Q: The target is a PaaI family thioesterase from Paracoccaceae, and the binder is a nanobody, numbered sequentially along its chain.

Target: MTLATPPVTPPAPTPDMRGFGDYVGTRTIAIRPNWGLVELDLDAWHLNGIPTVHGGVLLTLLDHACGAALTHGSDKALGRAAVTLSLNASFVRGVTGGKIFGIGTCVKRGRSIAFCDAQVEDETGRLIAKASGSFKMMK

Starting nanobody: QVQLVESGGGLVQPGRSLRLSCAASGYILGLDRVAWYRQAPGKQRELVASIYGDDYTRYADSVKGRFTISRDNGKNTVYLQMNSLKPEDTAVYYCNVRSPDYWGQGTQVTVSS

Backbone model:
């Protein structure tokens, strides 16, 4: 295993930019009404000292999944449709490499506030983390 | 009450095909992630295939090119088409959803001369 050092200078933003999420490396795979699929290819710098994937990395992927679930039907680009108000996560299982997947679902969409659930799985289908959150819908 | 019911298993000769079905009742599958797992005697349960949303699919290396997962939301059902079956595919096959975590009862697939 070759340990990668995080970039000293972050990459320039892409059109679906979320800044921090791109620095971590989370990517949107699919967006459908009230649903989103996102992924992350784990690198050594995503891990804590145990090692296992850092909880903050999992929170980033869970938050991105919720944001993806809120984007369909918005006139805002991904990352600009909503701002996180709360995100409560349980970290169920460790993982040290490979690809992990975030699945987000919007369970209620109000005019101002939306509520989402999300979960993270690894390549073998094991549950890694889950979360529920609330989000302020932008204009 | 939520139920997942697998069907379509059986005894077949190597090289033949089977189509498994996972029908949900009391729960609308929608875009929810659905996966097929299998467990052979004395072995750990393993992921075979998964479908996320309407068309994003993943497969275990041992079944790529031979198995196809699909969904028909009009029938609230997910399928596993298993082609070119091998004796190594012999197992009980289970379908699973994650949110909430429900499992079917399993259907036996036996590939034997």
């Amino acid at each position: 295993m070759t340990l990668a050092t995080p970039p000293v200078t972050p990459p320039a933003p892409t059109p679906d930019m979320r800044g921090f999420g791109d620095y971590v490396g989370t990517r949107t795979i699919a967006i459908r009404p009230n649903w989103g699929l996102v992924e992350l290819d784990l690198d050594a710098w995503h891990l804590n000292g145990i090692p296992t994937v850092h909880g903050g990395v999992l929170l980033t992927l869970l938050d991105h999944a919720c944001g993806a679930a809120l984007t369909h039907g918005s006139d805002k680009a991904l990352g600009r449709a909503a701002v996180t108000l709360s995100l409560n996560a349980s970290f169920v299982r460790g993982v040290t490499g490979g690809k992990i997947f975030g699945i987000g679902t919007c369970v209620k969409r109000g005019r101002s506030i939306a509520f989402c659930d999300a979960q993270v799985e690894d390549e073998t289908g094991r549950l890694i983390a889950k979360a529920s959150g609330s989000f302020k819908m932008m204009k | 009450q939520v139920q997942l019911v697998e069907s379509g298993g059986g005894l077949v000769q190597p090289g033949r095909s089977l189509r498994l079905s996972c029908a949900a009742s009391g729960y609308i599958l929608g875009l929810d992630r659905v996966a097929w797992y299998r467990q052979a005697p004395g072995k750990q349960r393993e992921l075979v295939a998964s479908i996320y949303g309407d068309d994003y699919t993943r497969y275990a290396d041992s079944v790529k090119g031979r198995f196809t997962i699909s969904r028909d939301n009009g029938k609230n059902t997910v399928y596993l088409q298993m082609n070119s079956l091998k004796p190594e595919d012999t197992a009980v096959y289970y379908c699973n959803v994650r949110s909430p975590d429900y499992w079917g009862q399993g259907t036996q697939v036996t590939v034997s001369s």

How does the starting design sit?

A: Every structure and change in binding here is a computed prediction, and none is an observation. The nanobody covers several target strands and adjoining loops. In CDR1, L31 rests against the target's R32 and W35, while R33 pairs with its E121. In CDR2, Y52 and Y56 cover a hydrophobic patch, D54 and D55 pair with the target's R32, and R58 with its E123. From CDR3, R98 also reaches the target's E121, and framework residues Y37 and L47 meet its loop at T124 and G125. This design is the initial baseline.

Q: What is your best estimate of whether L31N strengthens, weakens or preserves binding?

A: Weakens it greatly, by this estimate. L31 lies against the target's R32 and W35, with a backbone hydrogen bond to W35, and the mutant has no reliable placement. Polar asparagine probably makes a poor substitute against the tryptophan ring. The baseline stays.

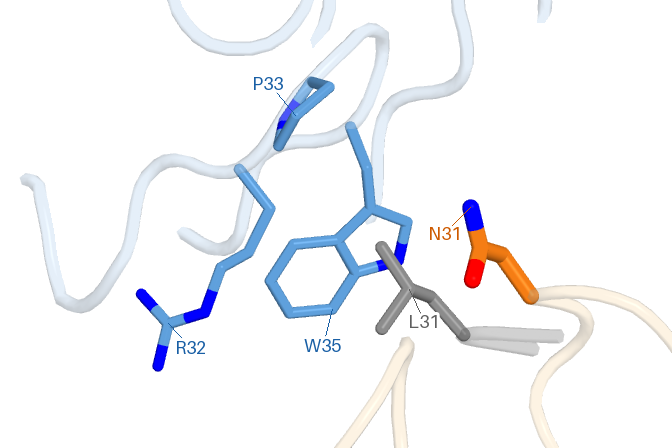
L31N near the target's R32, P33 and W35, with the old side chain gray, the new one orange and target residues blue. Here and below, any dashes link polar atoms that lie close in one sampled model; only those that persist from model to model count as bonds in the text.

Q: Does the mutant with L31W and Y52V hold onto the target as well as the baseline?

A: No, it is predicted to hold far less well, with no dependable pose, and is dropped. Y52 lies against the target's W35, L37 and I103 and hydrogen-bonds to E121. Valine lacks that reach and the hydroxyl, while tryptophan may crowd the space L31 fills. Either could be responsible.

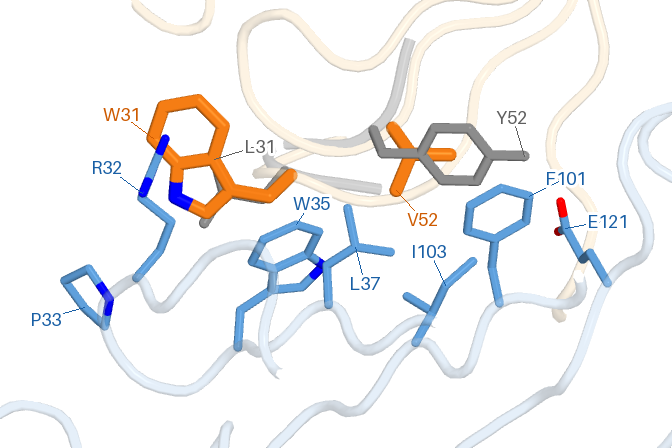
L31W and Y52V with the target's R32, W35, L37, I103 and E121.

Q: Summarise the binding consequence of G53R with Y56H.

A: Sharply reduced binding is predicted, so neither is kept. In the baseline, G53 grazes the target's W35, and Y56 covers its I29 and L37. The mutant's position is uncertain. Arginine may not fit, or histidine may be too polar for that patch.

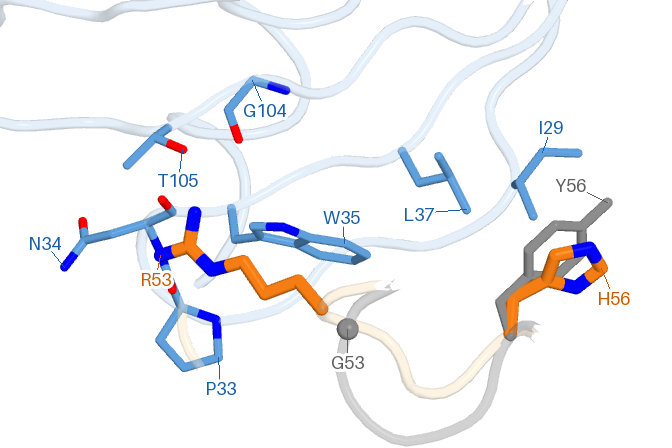
G53R and Y56H, overlaid on the baseline pose, with the target's I29, W35 and L37.

Q: Would you expect D55N to strengthen, weaken or preserve binding?

A: Weaken it, by this estimate, leaving the baseline in place. The salt bridge from D55 to the target's R32 gives way to a faint contact from the neutral amide. This mutant alone cannot establish that the lost charge is the cause.

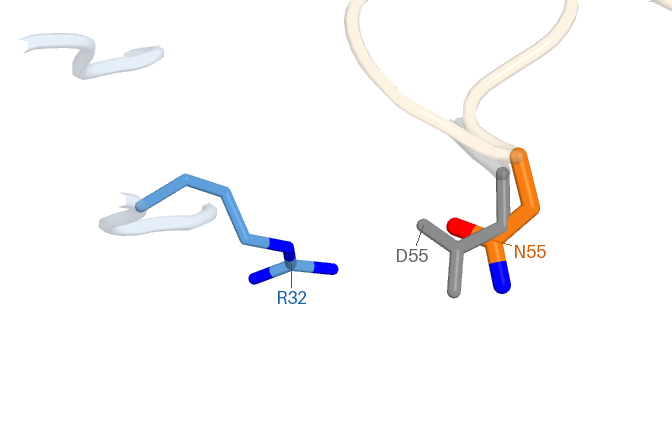
D55N beside the target's R32.

Q: With I28T and Y56F, does the nanobody hold on as well as before?

A: Yes, and even better in the prediction, so this becomes the baseline. Position 28 makes no lasting target contact with either side chain. F56 keeps tyrosine's contacts with the target's I29 and L37 and adds A30. A ring without a hydroxyl plausibly suits this nonpolar surface, though the gain belongs to the pair of mutations.

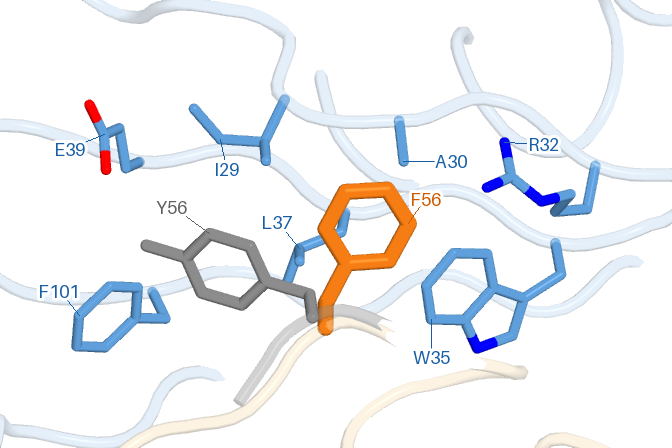
Y56F with the target's I29, A30 and L37.

Q: What is the binding consequence of P100E?

A: Enhanced binding is predicted, and the mutation is carried forward. P100 in CDR3 has no stable hold on the target. E100 forms a salt bridge with the target's R93, lies against its L127 and hydrogen-bonds to that residue's backbone. The binder's S99 now engages the target's Q119 and L127, and Y52 leans on E121, while R98 gives up its bonds to E121 and G125. Both the new charge pair and a loop freed from proline may help.

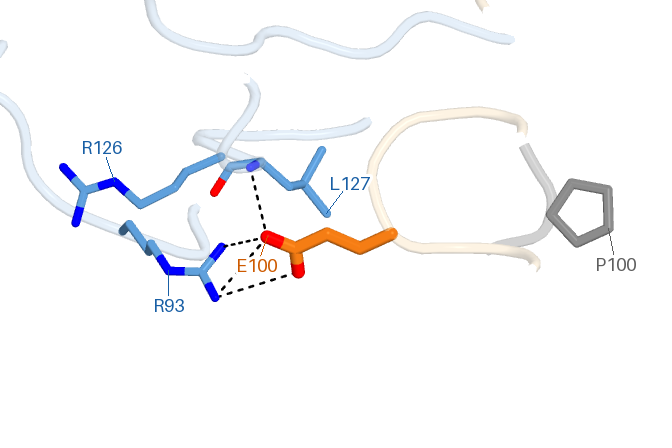
P100E, with the old binder overlaid on the new pose, near the target's R93, R126 and L127.

Q: Your best estimate for R33S: stronger, weaker or unchanged?

A: Far weaker, by this estimate, and it is discarded. R33 makes a salt bridge with the target's E121 and a hydrogen bond to the backbone of G125. Serine is short and uncharged, and the mutant finds no convincing pose, which suggests arginine anchors this region.

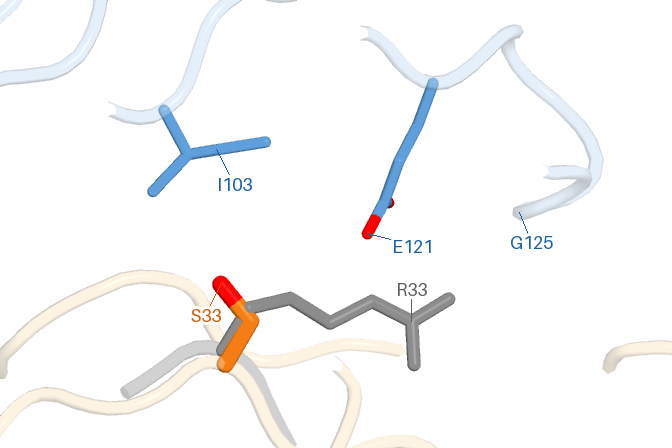
R33S with the target's I103, E121 and G125.

Q: Does the G53V mutant keep its hold on the target?

A: No, its predicted hold is much poorer, with no trustworthy placement, so glycine stays. G53 only brushes the target's W35, so there is little contact to lose. More likely, a side chain crowds the site or disturbs the CDR2 turn, which would also fit the earlier mutant containing G53R.

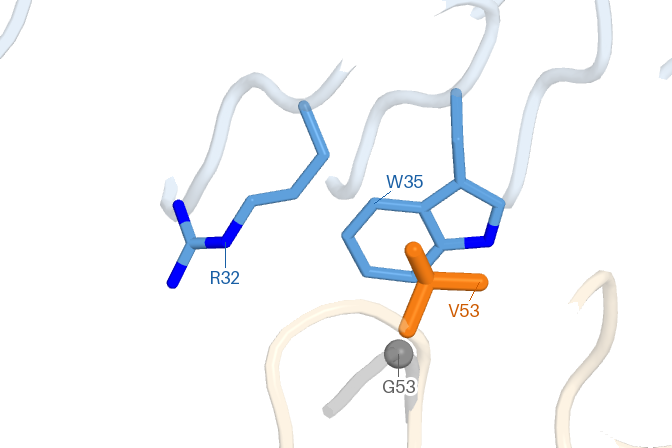
G53V, overlaid on the baseline pose, near the target's R32 and W35.

Q: Summarise what D55S does to binding.

A: Essentially unaltered binding is predicted, and the baseline stands. Serine loses the salt bridge and scarcely meets the target's R32. That bridge therefore looks dispensable, perhaps because the binder's D54 also pairs with R32. The contacts do not explain why asparagine fares worse on the earlier baseline.

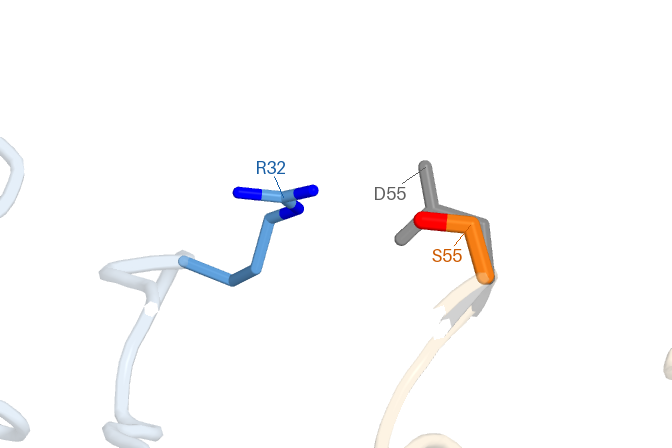
D55S beside the target's R32.

Q: Do D55M and R58P together strengthen, weaken or preserve binding?

A: They weaken it, by this estimate, and are not retained. M55 trades the salt bridge for contact with the target's A30 and W35. P58 loses arginine's contacts with the target's F101 and E123, including a hydrogen bond to the E123 backbone. The binder's F56 shifts from the target's I29 to F101, and S99 loses its backbone bond to Q119. Since position 55 tolerates serine, proline is the likelier cause, but it is not tested alone.

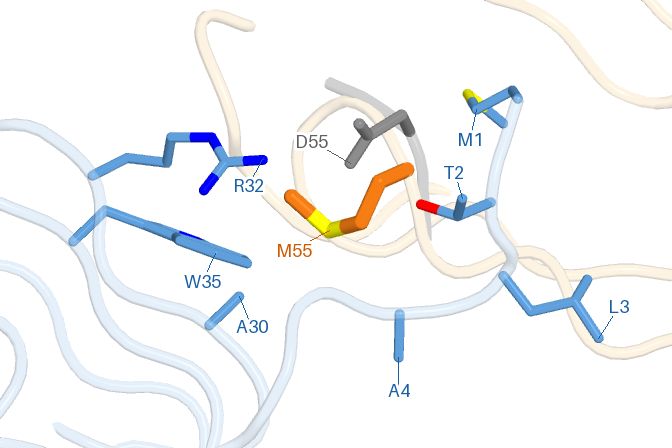
D55M with the target's A30, R32 and W35.

Q: Does the mutant with F56Y and S99E hold on as well as the baseline?

A: No, it is predicted to hold far less well and is set aside. Y56 still covers the target's I29 and L37. S99 hydrogen-bonds to the target's Q119 and E121 and touches L127, whereas E99 leaves all these for R126, and contacts around E123 and T124 rearrange. Repulsion from the target's E121 is a plausible reason, although the restored hydroxyl at 56 may contribute.

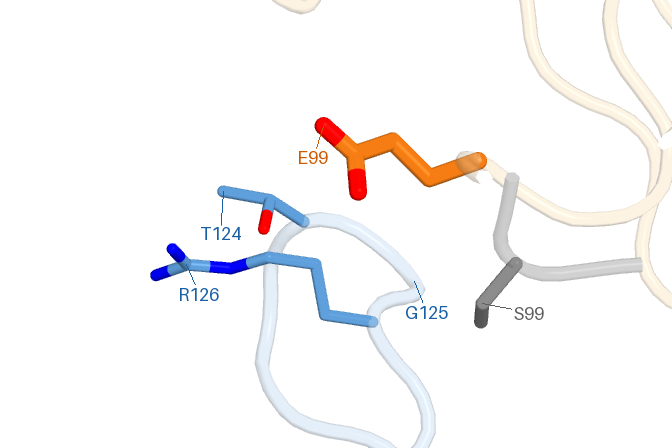
S99E, with the old binder overlaid on the new pose, near the target's T124, G125 and R126.

Q: What is the consequence for binding of Y52V with R98Y?

A: Greatly reduced binding is predicted, without a credible pose, so the baseline remains. R98 only skims the target's D117 and Q119 here, while Y52 is nestled among its W35, L37, I103 and E121. Both mutants containing Y52V fare badly, which points toward the tyrosine, but neither isolates it.

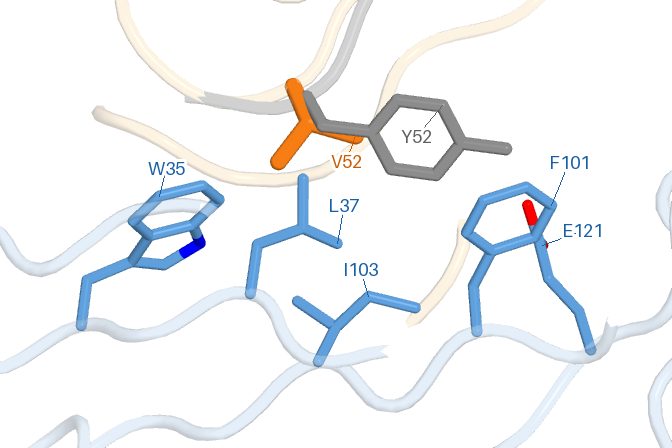
Y52V, overlaid on the baseline pose, with the target's W35, L37, I103 and E121.

Q: How do you estimate D55Q affects binding?

A: It roughly preserves it, by this estimate, and is not adopted. Glutamine replaces the salt bridge with only slight contact to the target's R32, again suggesting that the charge is optional.

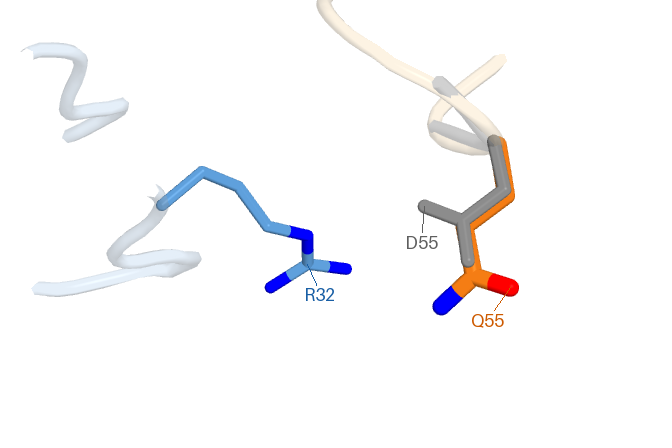
D55Q beside the target's R32.

Q: Does the D55E mutant hold on as well as before?

A: Yes, about as well in the prediction, so aspartate stays. The longer acid keeps the salt bridge to the target's R32, and the binder's D54 settles against that arginine too, with no evident benefit.

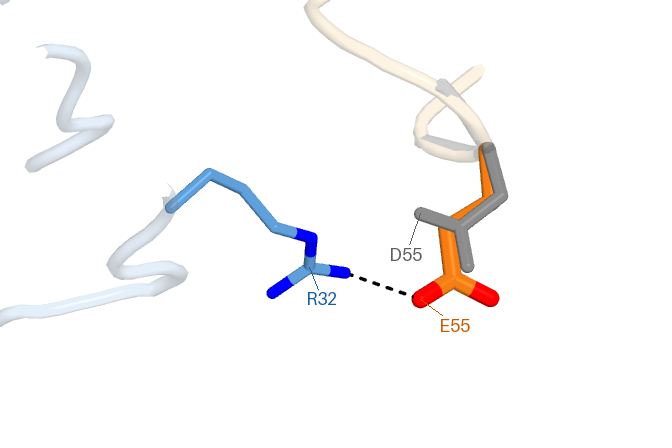
D55E beside the target's R32.

Q: Summarise the effect of S99V on binding.

A: Enhanced binding is predicted, making this the baseline. Valine gives up serine's side-chain hydrogen bonds but keeps the backbone bond to the target's Q119, and fits against Q119, E121 and L127. The binder's Y37 gains contact with the target's G125, while R33 loses its bond there. Filling this space with a compact nonpolar group seems worth more than the hydroxyl.

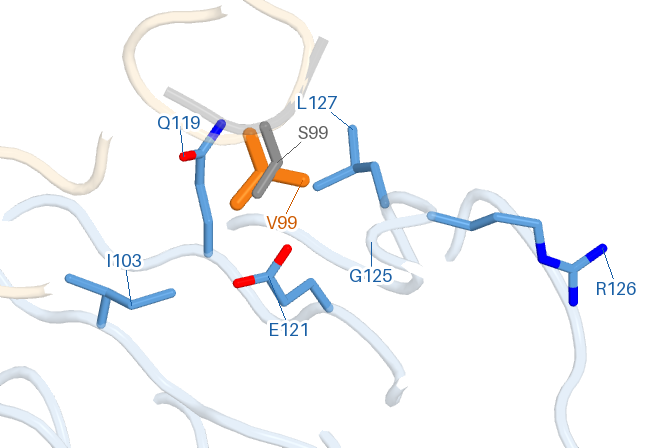
S99V with the target's Q119, E121 and L127.

Q: Would D32E with D101E strengthen, weaken or preserve binding?

A: Preserve it, more or less, by this estimate, and neither is kept. Either acid at binder position 32 just grazes the target's T105. E101 loses aspartate's hydrogen bond to the target's Q119, while the binder's R98 moves against Q119, perhaps compensating.

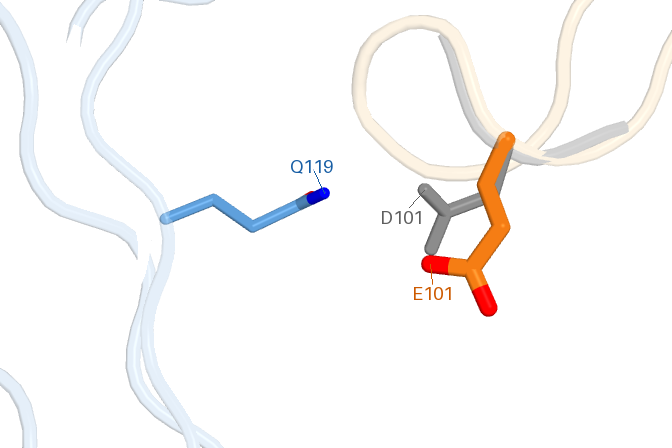
D101E beside the target's Q119.

Q: Which design is best overall?

A: The one combining I28T, Y56F, S99V and P100E. It has a confidently modelled interface and is predicted to bind far better than the start.

Final nanobody: QVQLVESGGGLVQPGRSLRLSCAASGYTLGLDRVAWYRQAPGKQRELVASIYGDDFTRYADSVKGRFTISRDNGKNTVYLQMNSLKPEDTAVYYCNVRVEDYWGQGTQVTVSS

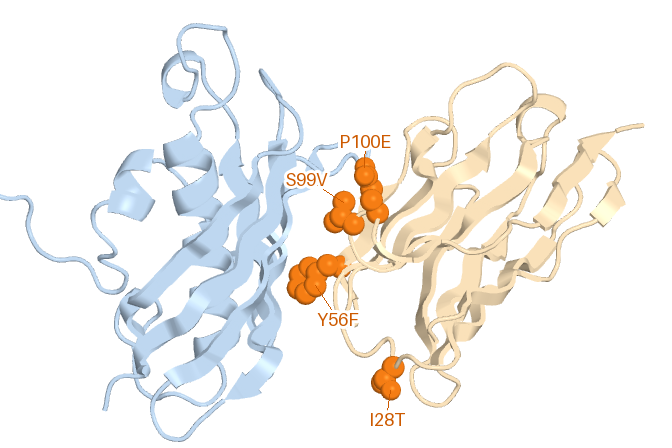
The whole final complex, with the target pale blue, the binder pale orange and side chains that differ from the start as orange spheres.

Q: What does this target want from a binder?

A: The predictions favor hydrophobic cover for its I29, L37, W35 and I103, supplied by the binder's L31, Y52 and F56, with glycine at 53. They favor arginine at 33 opposite the target's E121, and probably arginine at 58 against its F101 and E123. In CDR3, they favor compact, nonpolar valine at 99 and glutamate at 100, reaching the target's R93 and L127. Position 55 accepts serine, glutamine or either acid, though asparagine does worse.

They argue against asparagine at 31, serine at 33 and valine at 53. More tentatively, since these appear only in pairs, avoid shrinking Y52, putting proline at 58 or placing an acid at 99 beside the target's E121.